# Swapping side chains on a nanobody against a Murinocardiopsis flavida regulatory protein

The target was a regulatory protein from Murinocardiopsis flavida, or possibly one domain of it.

Target sequence: MRFPVDVSALTFRVAVPPREVLDFESGKPKTRADGTAQWRVGLMAMDGSEAELIRVNVPGPVTLAADESVSVVGMSCLHWSMGDRSGMSFSADRIAAAKPAASSGSASGGAK

Starting nanobody, numbered sequentially rather than by an antibody scheme: QVQLVESGGGLVQAGGSLRLSCAASGFTLSDSFMYWYRQAPGKEREWVAAIYSEEYEERYADSVKGRFTISRDNAKNTVYLQMNSLKPEDTAVYYCNVFERIAENRFREYWGQGTQVTVSA

Co-folded model of the target and the binder:
């Protein structure tokens, strides 16, 4: 089942640049169910000084600068299961560059 | 305690070179994401360069590609920014930013206090 994810309390920075996902069997670009190219970006999902690296599937191509602040639209999480195995897969409808540095301010995170 | 200390800034003529250092204490840089940012007076902070521990890949802002090189020395627990062919528009306070890995996908962000670079015409 796919769940919408509320990201309003989080900020995001690119940790792993966008890359096209390749089909394992053919080695060719993987397409989404609607025929668009699947791309993946690694984001630091940030809450204050703590962060979690998440990998997010998104329709591509996507051009994002390394370590740029980004906005994420339509984030969802798919909880999948296969036999006794299960996991989480993140997706977004769109990831785009946000205004750099304004939301993070100056070097305030180095204390403590 | 984790600390990041930048050094190596100063005044240099256009076309010159500087090497910035960011020495880390309290953790090992080899398992971190490491970045340089800069901020000119009255401007927003901007990303300059990154070195990704997972991908072992270096990335640069378009404005500094071919002139700046990010590197690390694990024995000294230090990340560097070699800045060549400096221009007046490179004048800024340069900040070291690190995400320390605290678990497989969990990180803690640190910033240094900054070092001033001034490039005269």

All structures and binding effects described here were computed, not measured.

## Design 1: p.Tyr35Asp

The first swap put aspartate in place of the nanobody's Tyr35, a CDR1 residue that rested against the target's Asp67. Carrying p.Tyr35Asp, the modelled complex appeared less stable than the starting one.

No reliable binding pose emerged, so there were no new contacts to inspect. Trading an aromatic ring for a negative charge beside another aspartate plausibly cost packing and added repulsion. The starting nanobody remained the current lead.

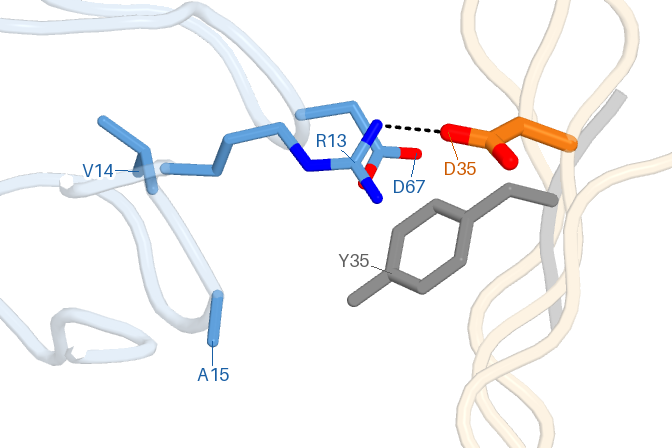
The p.Tyr35Asp swap, with the old side chain in gray, the new one in orange, and target residues Arg13, Val14, Ala15 and Asp67 in blue. Only one of the repeated predictions is pictured each time, with dashes for its possible hydrogen bonds; some don't hold up in repeat predictions, and the text doesn't count them.

## Design 2: p.Ser32Ala + p.Phe33Trp + p.Glu109Gln

Three nanobody residues changed together: Ser32 to alanine, Phe33 to tryptophan and Glu109 to glutamine. In CDR1, Ser32 had no consistent partner, while Phe33 lay against the target's Ala15, Met44 and Leu53. In CDR3, Glu109 formed a salt bridge with target Arg13 and a backbone-to-backbone hydrogen bond with target Ser49.

I'd call the trio a predicted winner for binding, and it became the current lead.

Ala32 made no lasting contact, and Trp33 covered target Ala15 and Met44. Gln109 gave up the salt bridge but kept the backbone bond, packed against target Ser49 and hydrogen-bonded to the backbone of Gly48. Elsewhere, the nanobody's Tyr52 took over from Tyr37 in bonding to target Asp67, and its Asn105 and Arg108 gained packing. A larger ring may have suited the hydrophobic patch, and an amide can donate a hydrogen bond where a carboxylate cannot, but no single swap could be credited.

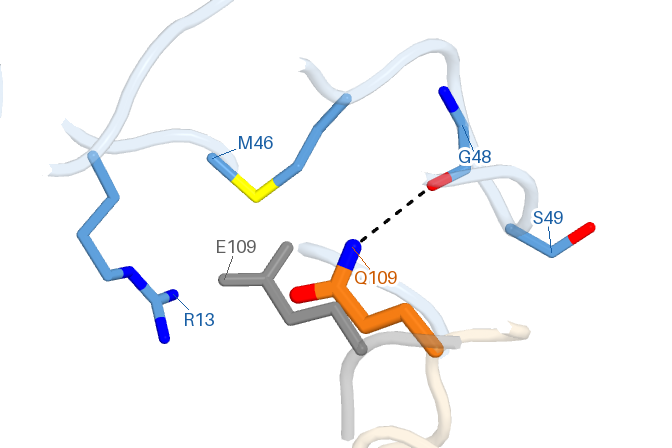
The p.Glu109Gln swap with target residues Arg13, Met46, Gly48 and Ser49.

## Design 3: p.Ala50Gly

The nanobody's Ala50, in CDR2, only grazed target Asp67 before it was trimmed to glycine. At this edge of the binding region, p.Ala50Gly had a neutral influence on predicted binding.

Gly50 made no steady contact, and the hydrogen bond to target Asp67 passed from the nanobody's Tyr52 to its Tyr35. The methyl group apparently contributed little. The swap was not kept.

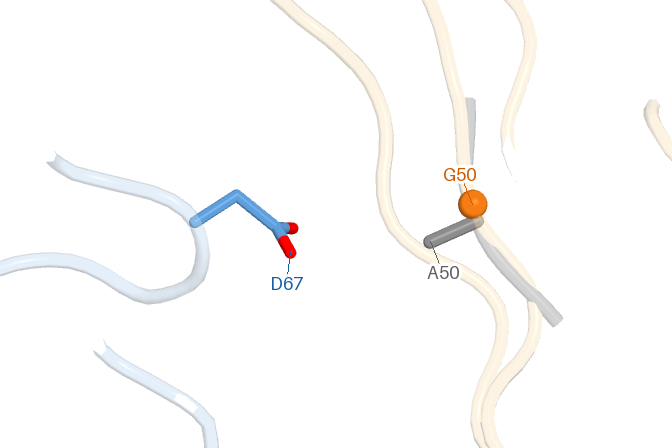
The p.Ala50Gly swap with target residue Asp67.

## Design 4: p.Asn105Pro

Proline replaced Asn105 in CDR3, which packed against target Leu53 and shared a backbone hydrogen bond with it. In the p.Asn105Pro variant, predicted recognition of the target was poorer than in the current lead.

The contacts did not explain the decline: Pro105 kept both interactions and added packing against target Glu52, while nanobody Tyr35 gained a hydrogen bond to target Asp67. Proline restricts the backbone and may have strained the loop. Asn105 stayed.

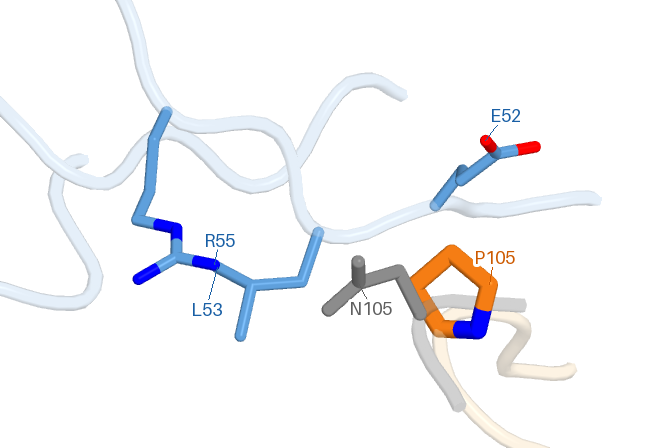
The p.Asn105Pro swap with target residues Glu52, Leu53 and Arg55.

## Design 5: p.Ala50Phe

Nanobody Ala50, with its glancing contact to target Asp67, next became phenylalanine. As a variant of the current lead, p.Ala50Phe was predicted to be a far weaker binder and was dropped.

The complex could not be modelled with confidence. Since glycine had been tolerated here, the likeliest reading was that this position had room for only a small residue.

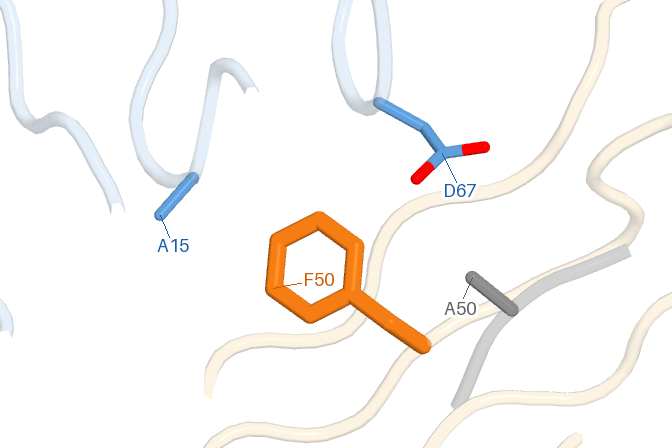
The p.Ala50Phe swap with target residues Ala15 and Asp67.

## Design 6: p.Asn105Gly

This swap removed the side chain of nanobody Asn105, the residue that met target Leu53 through packing and a backbone hydrogen bond. The computed verdict on p.Asn105Gly was affinity-reducing, and the current lead stood.

Gly105 held the backbone bond but lost the packing. Proline had kept that packing and still fared worse, so loop shape offered a better common explanation: glycine may have been too flexible and proline too constrained.

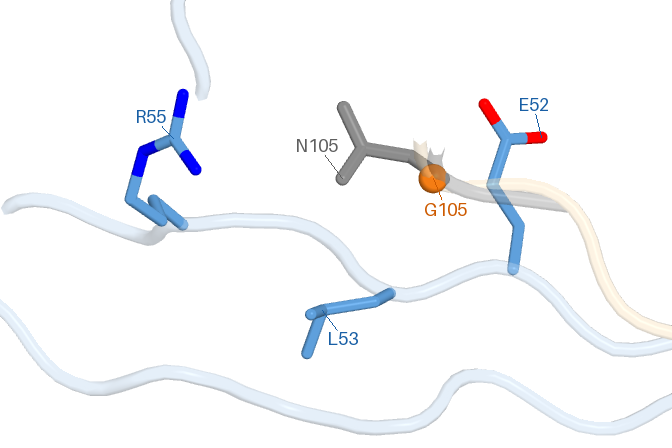
The p.Asn105Gly swap with target residues Glu52, Leu53 and Arg55.

## Design 7: p.Tyr52Thr

In CDR2, Tyr52 hydrogen-bonded to target Asp67, and it was exchanged for the smaller threonine. Carrying p.Tyr52Thr, the modelled complex appeared more stable, making this design the current lead.

Thr52 itself had no regular contact with the target. However, nanobody Arg59 now packed against target Asp67, while Arg108 and Gln109 in CDR3 stopped packing against target Ser49. Removing the ring may have let the positive arginine settle closer to the negative aspartate, an arrangement perhaps worth more than the lost hydrogen bond.

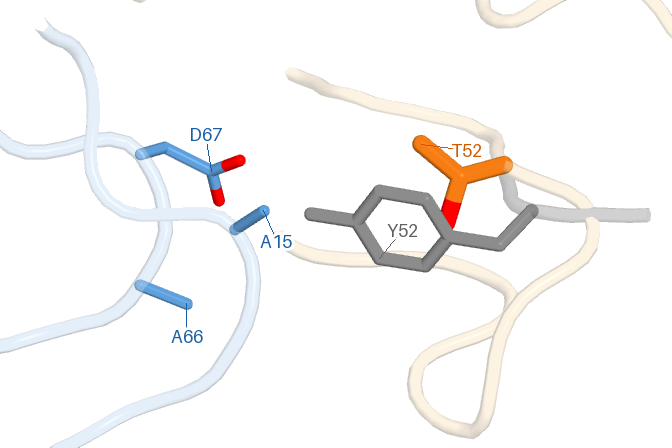
The p.Tyr52Thr swap with target residues Ala15, Ala66 and Asp67.

## Design 8: p.Asn105Arg

Nanobody Asn105, still packed against and backbone-bonded to target Leu53, was changed to arginine. I'd call p.Asn105Arg neutral for predicted binding, and it was not carried forward.

Arg105 kept the backbone bond, lost the packing and brought its positive charge near the target's Arg55. Meanwhile, nanobody Arg108 and Gln109 regained their packing against target Ser49. These effects may have cancelled out, and the result fitted the idea that ordinary backbone geometry mattered more here than a particular side chain.

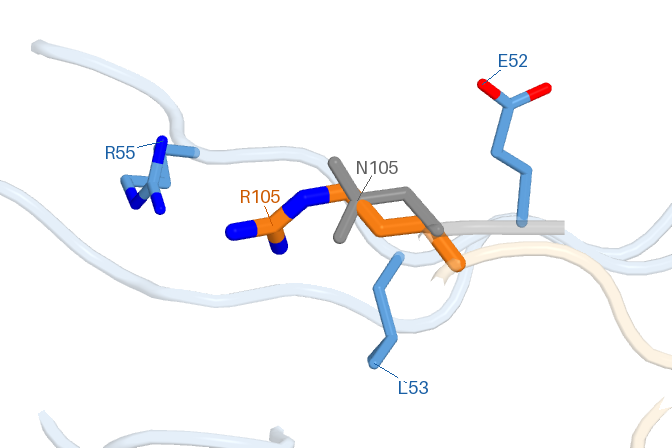
The p.Asn105Arg swap with target residues Glu52, Leu53 and Arg55.

## Design 9: p.Phe99Tyr

Phe99 in CDR3 nestled among the target's Arg13, Met44, Met46 and Ala51, and tyrosine added a single hydroxyl to its ring. Within this part of the binding region, p.Phe99Tyr strongly disfavored predicted binding.

Tyr99 kept three of those partners but lost Met44. Packing also disappeared between nanobody Tyr37, Glu44 and Arg59 and target Arg13, Pro100 and Asp67, respectively. Burying a hydroxyl without a hydrogen-bond partner is costly, and accommodating it on this largely nonpolar patch may have shifted the whole nanobody. Phe99 was retained.

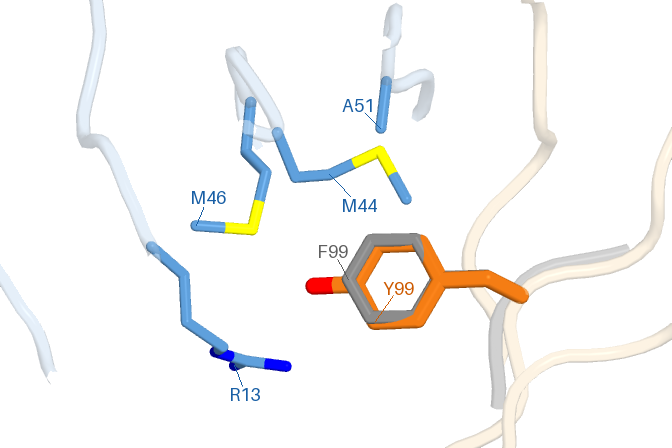
The p.Phe99Tyr swap with target residues Arg13, Met44, Met46 and Ala51.

## Design 10: p.Met34Leu

Leucine replaced Met34, a CDR1 residue with no persistent target contact. In the p.Met34Leu variant, predicted recognition of the target improved, and the design took over as the current lead.

Leu34 did not engage the target either, and nanobody Arg59 lost its packing against target Asp67, though a salt bridge linked the pair. The contacts therefore left the gain unexplained. This position usually faces a nanobody's core, so leucine may have better supported the neighboring Trp33 and Tyr35.

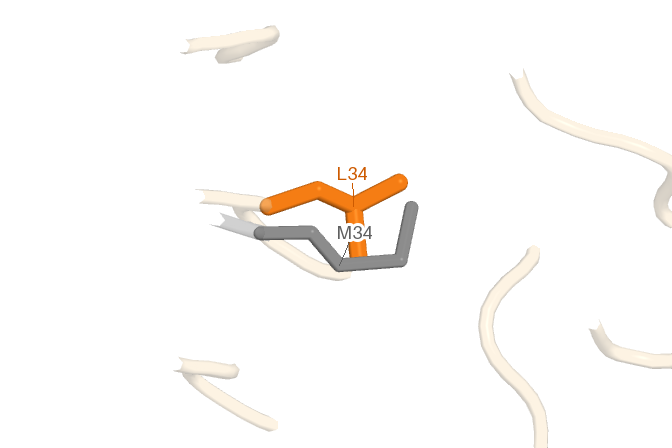
The p.Met34Leu swap, with no target residue near enough to draw.

## Design 11: p.Ile102Leu

Ile102 in CDR3, which had no stable partner on the target, became its isomer leucine. As a variant of the current lead, p.Ile102Leu was predicted to be an equally effective binder.

Leu102 found no partner either, so moving the side chain's branch point probably changed little at the interface. The swap was set aside.

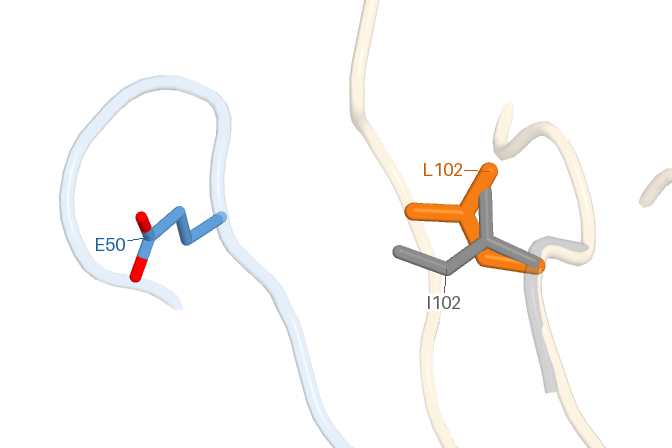
The p.Ile102Leu swap with target residue Glu50.

## Design 12: p.Ala103Ser

The next CDR3 residue, Ala103, also lacked a steady target contact and was changed to serine. The prediction for p.Ala103Ser came back affinity-neutral.

Ser103 picked up no interaction with the target, presumably because its hydroxyl faced solvent. The current lead kept its alanine.

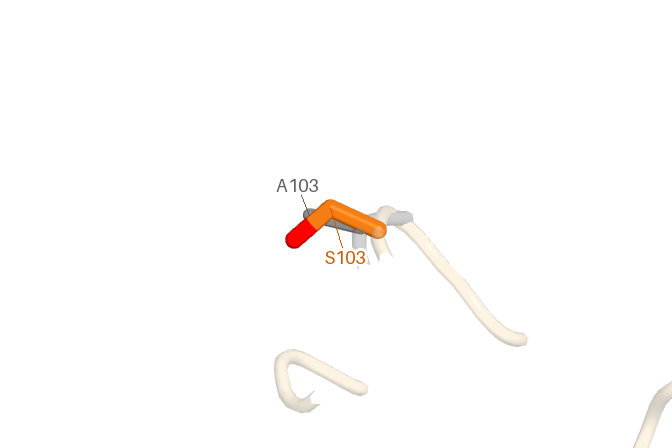
The p.Ala103Ser swap, with no target residue close enough to show.

## Design 13: p.Glu104Pro

Proline went in for Glu104, another CDR3 residue with no sustained hold on the target. Carrying p.Glu104Pro, the modelled complex appeared as stable as that of the current lead, which stayed unchanged.

Pro104 formed no lasting contact. This part of the loop seemed to tolerate both losing a charge and stiffening, whereas proline had been unfavorable at neighboring position 105, where the backbone paired with the target.

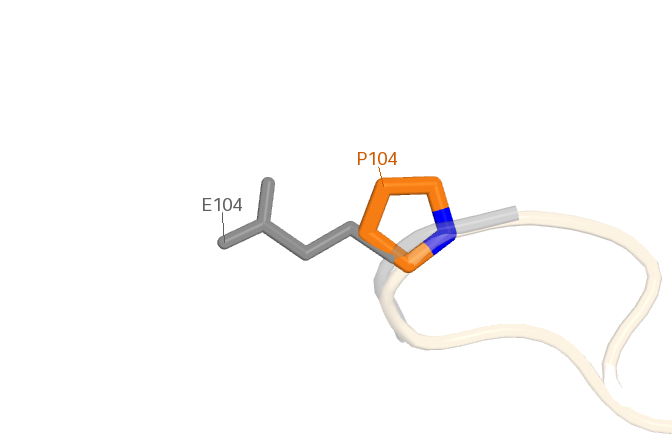
The p.Glu104Pro swap, with no target residue near enough to appear.

## Design 14: p.Tyr35Trp

By now, nanobody Tyr35 leaned on both Arg13 and Asp67 of the target, and this design enlarged it to tryptophan. I'd call p.Tyr35Trp a predicted loser for binding, and it was not adopted.

Trp35 preserved both contacts and even added a hydrogen bond to target Asp67, so the visible interactions did not account for the loss. The larger ring system may have fitted the space less comfortably.

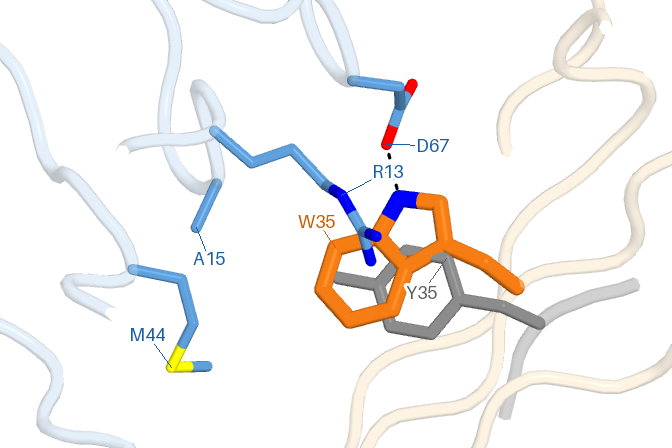
The p.Tyr35Trp swap with target residues Arg13, Ala15, Met44 and Asp67.

## Design 15: p.Arg59Phe

Arg59 in CDR2 packed against target Ala66 and formed a salt bridge with Asp67 beside it. Placing phenylalanine at this point in the binding region was predicted to disfavor binding heavily.

No trustworthy pose was found. A rigid, uncharged ring cannot replace an ion pair, so losing the partner for target Asp67 was a likely cause. Arg59 remained in the current lead.

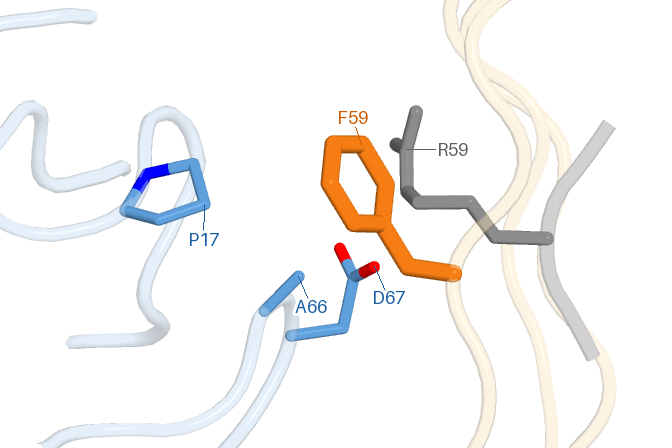
The p.Arg59Phe swap with target residues Pro17, Ala66 and Asp67.

## Design 16: p.Tyr35Gly

Changing nanobody Tyr35 to glycine removed the ring that lay against target Arg13 and Asp67. In the p.Tyr35Gly variant, computed recognition of the target was far poorer than in the current lead.

Gly35 held neither contact, and the nanobody's framework residue Glu44 lost its packing against target Pro100. The swap probably left a cavity in the interface, and it was discarded.

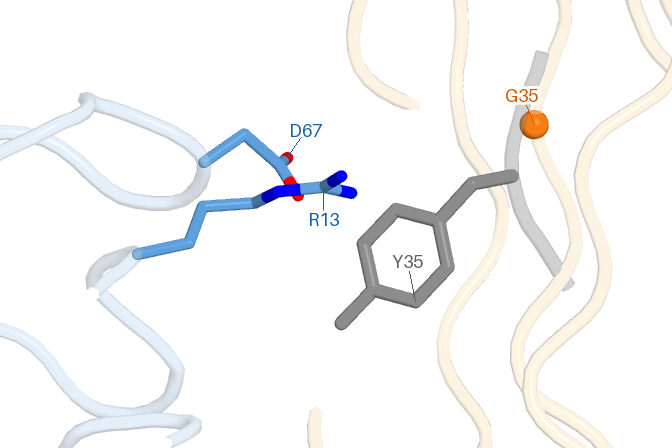
The p.Tyr35Gly swap with target residues Arg13 and Asp67.

## Design 17: p.Tyr35Leu

Leucine offered a branched, nonpolar alternative to the nanobody's Tyr35 ring against target Arg13 and Asp67. As a variant of the current lead, p.Tyr35Leu was expected to be a much weaker binder, so tyrosine stayed.

Leu35 merely brushed those two residues, and a new hydrogen bond from nanobody Gln109 to target Arg13 did not compensate. Taken with aspartate, tryptophan and glycine, this suggested that the site needed a flat ring of about tyrosine's size.

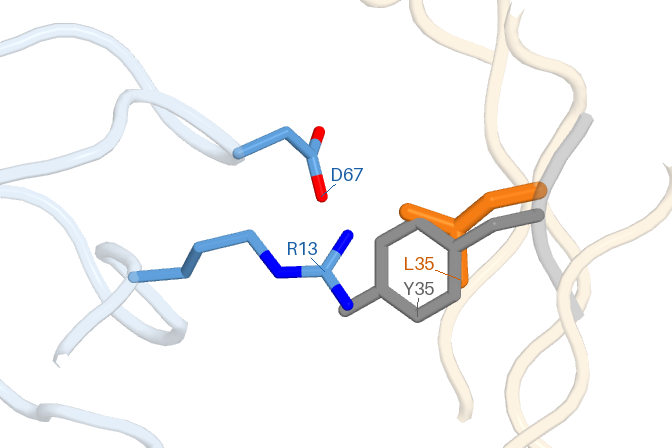
The p.Tyr35Leu swap with target residues Arg13 and Asp67.

## Design 18: p.Ala103Ser + p.Glu104Pro + p.Asn105Arg

This design combined serine, proline and arginine at CDR3 positions 103 to 105. Of the old residues, only Asn105 steadily engaged the target, through packing and a backbone hydrogen bond with Leu53. The computed verdict on the combination was affinity-neutral, and it was not kept.

Ser103 and Pro104 had no consistent partners, while Arg105 retained the backbone bond without the packing. Three individually neutral swaps stayed neutral together, probably because the loop could still present its backbone to the target.

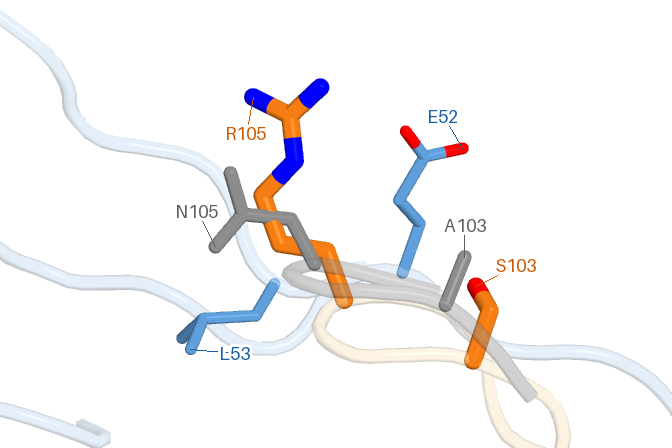
The p.Asn105Arg and p.Ala103Ser swaps with target residues Glu52 and Leu53.

## The final design

The best design overall was design 10, carrying p.Ser32Ala + p.Phe33Trp + p.Met34Leu + p.Tyr52Thr + p.Glu109Gln. Its predicted binding was far better than the starting nanobody's, and its interface was modelled with confidence.

Final sequence: QVQLVESGGGLVQAGGSLRLSCAASGFTLSDAWLYWYRQAPGKEREWVAAITSEEYEERYADSVKGRFTISRDNAKNTVYLQMNSLKPEDTAVYYCNVFERIAENRFRQYWGQGTQVTVSA

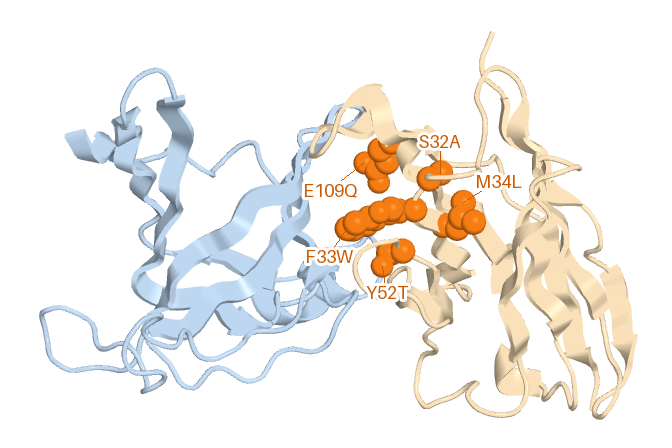
The final complex, with the target in pale blue, the nanobody in pale orange, and the side chains that differ from the start as orange spheres.

## What this target wanted from a binder

The predictions favored closely fitted aromatic rings. The nanobody's Phe99 covered target Arg13, Met44, Met46 and Ala51, and its Trp33 covered target Ala15, Met44 and Leu53 in the final model. Nanobody Tyr35 spanned target Arg13 and Asp67 and outperformed every replacement tried.

Among polar contacts, the predictions favored a positive Arg59 opposite target Asp67. Nanobody Tyr37 and Asn97 also hydrogen-bonded to target Arg13, and nanobody Glu55 paired with target Arg19, though these three were never varied. CDR3 residues 105, 107 and 109 bonded through their backbones to target Leu53, Ala51 and Ser49, with asparagine or arginine acceptable at 105.

Behind these contacts, the models preferred the nanobody's smaller Thr52 and its Leu34. Ala32, Trp33 and Gln109 were supported only as a group, and the swaps at positions 102 to 104 made little difference. The predictions argued against a bulky ring at nanobody position 50, a hydroxyl on the ring at 99, phenylalanine in place of the charge at 59, and glycine or proline at 105.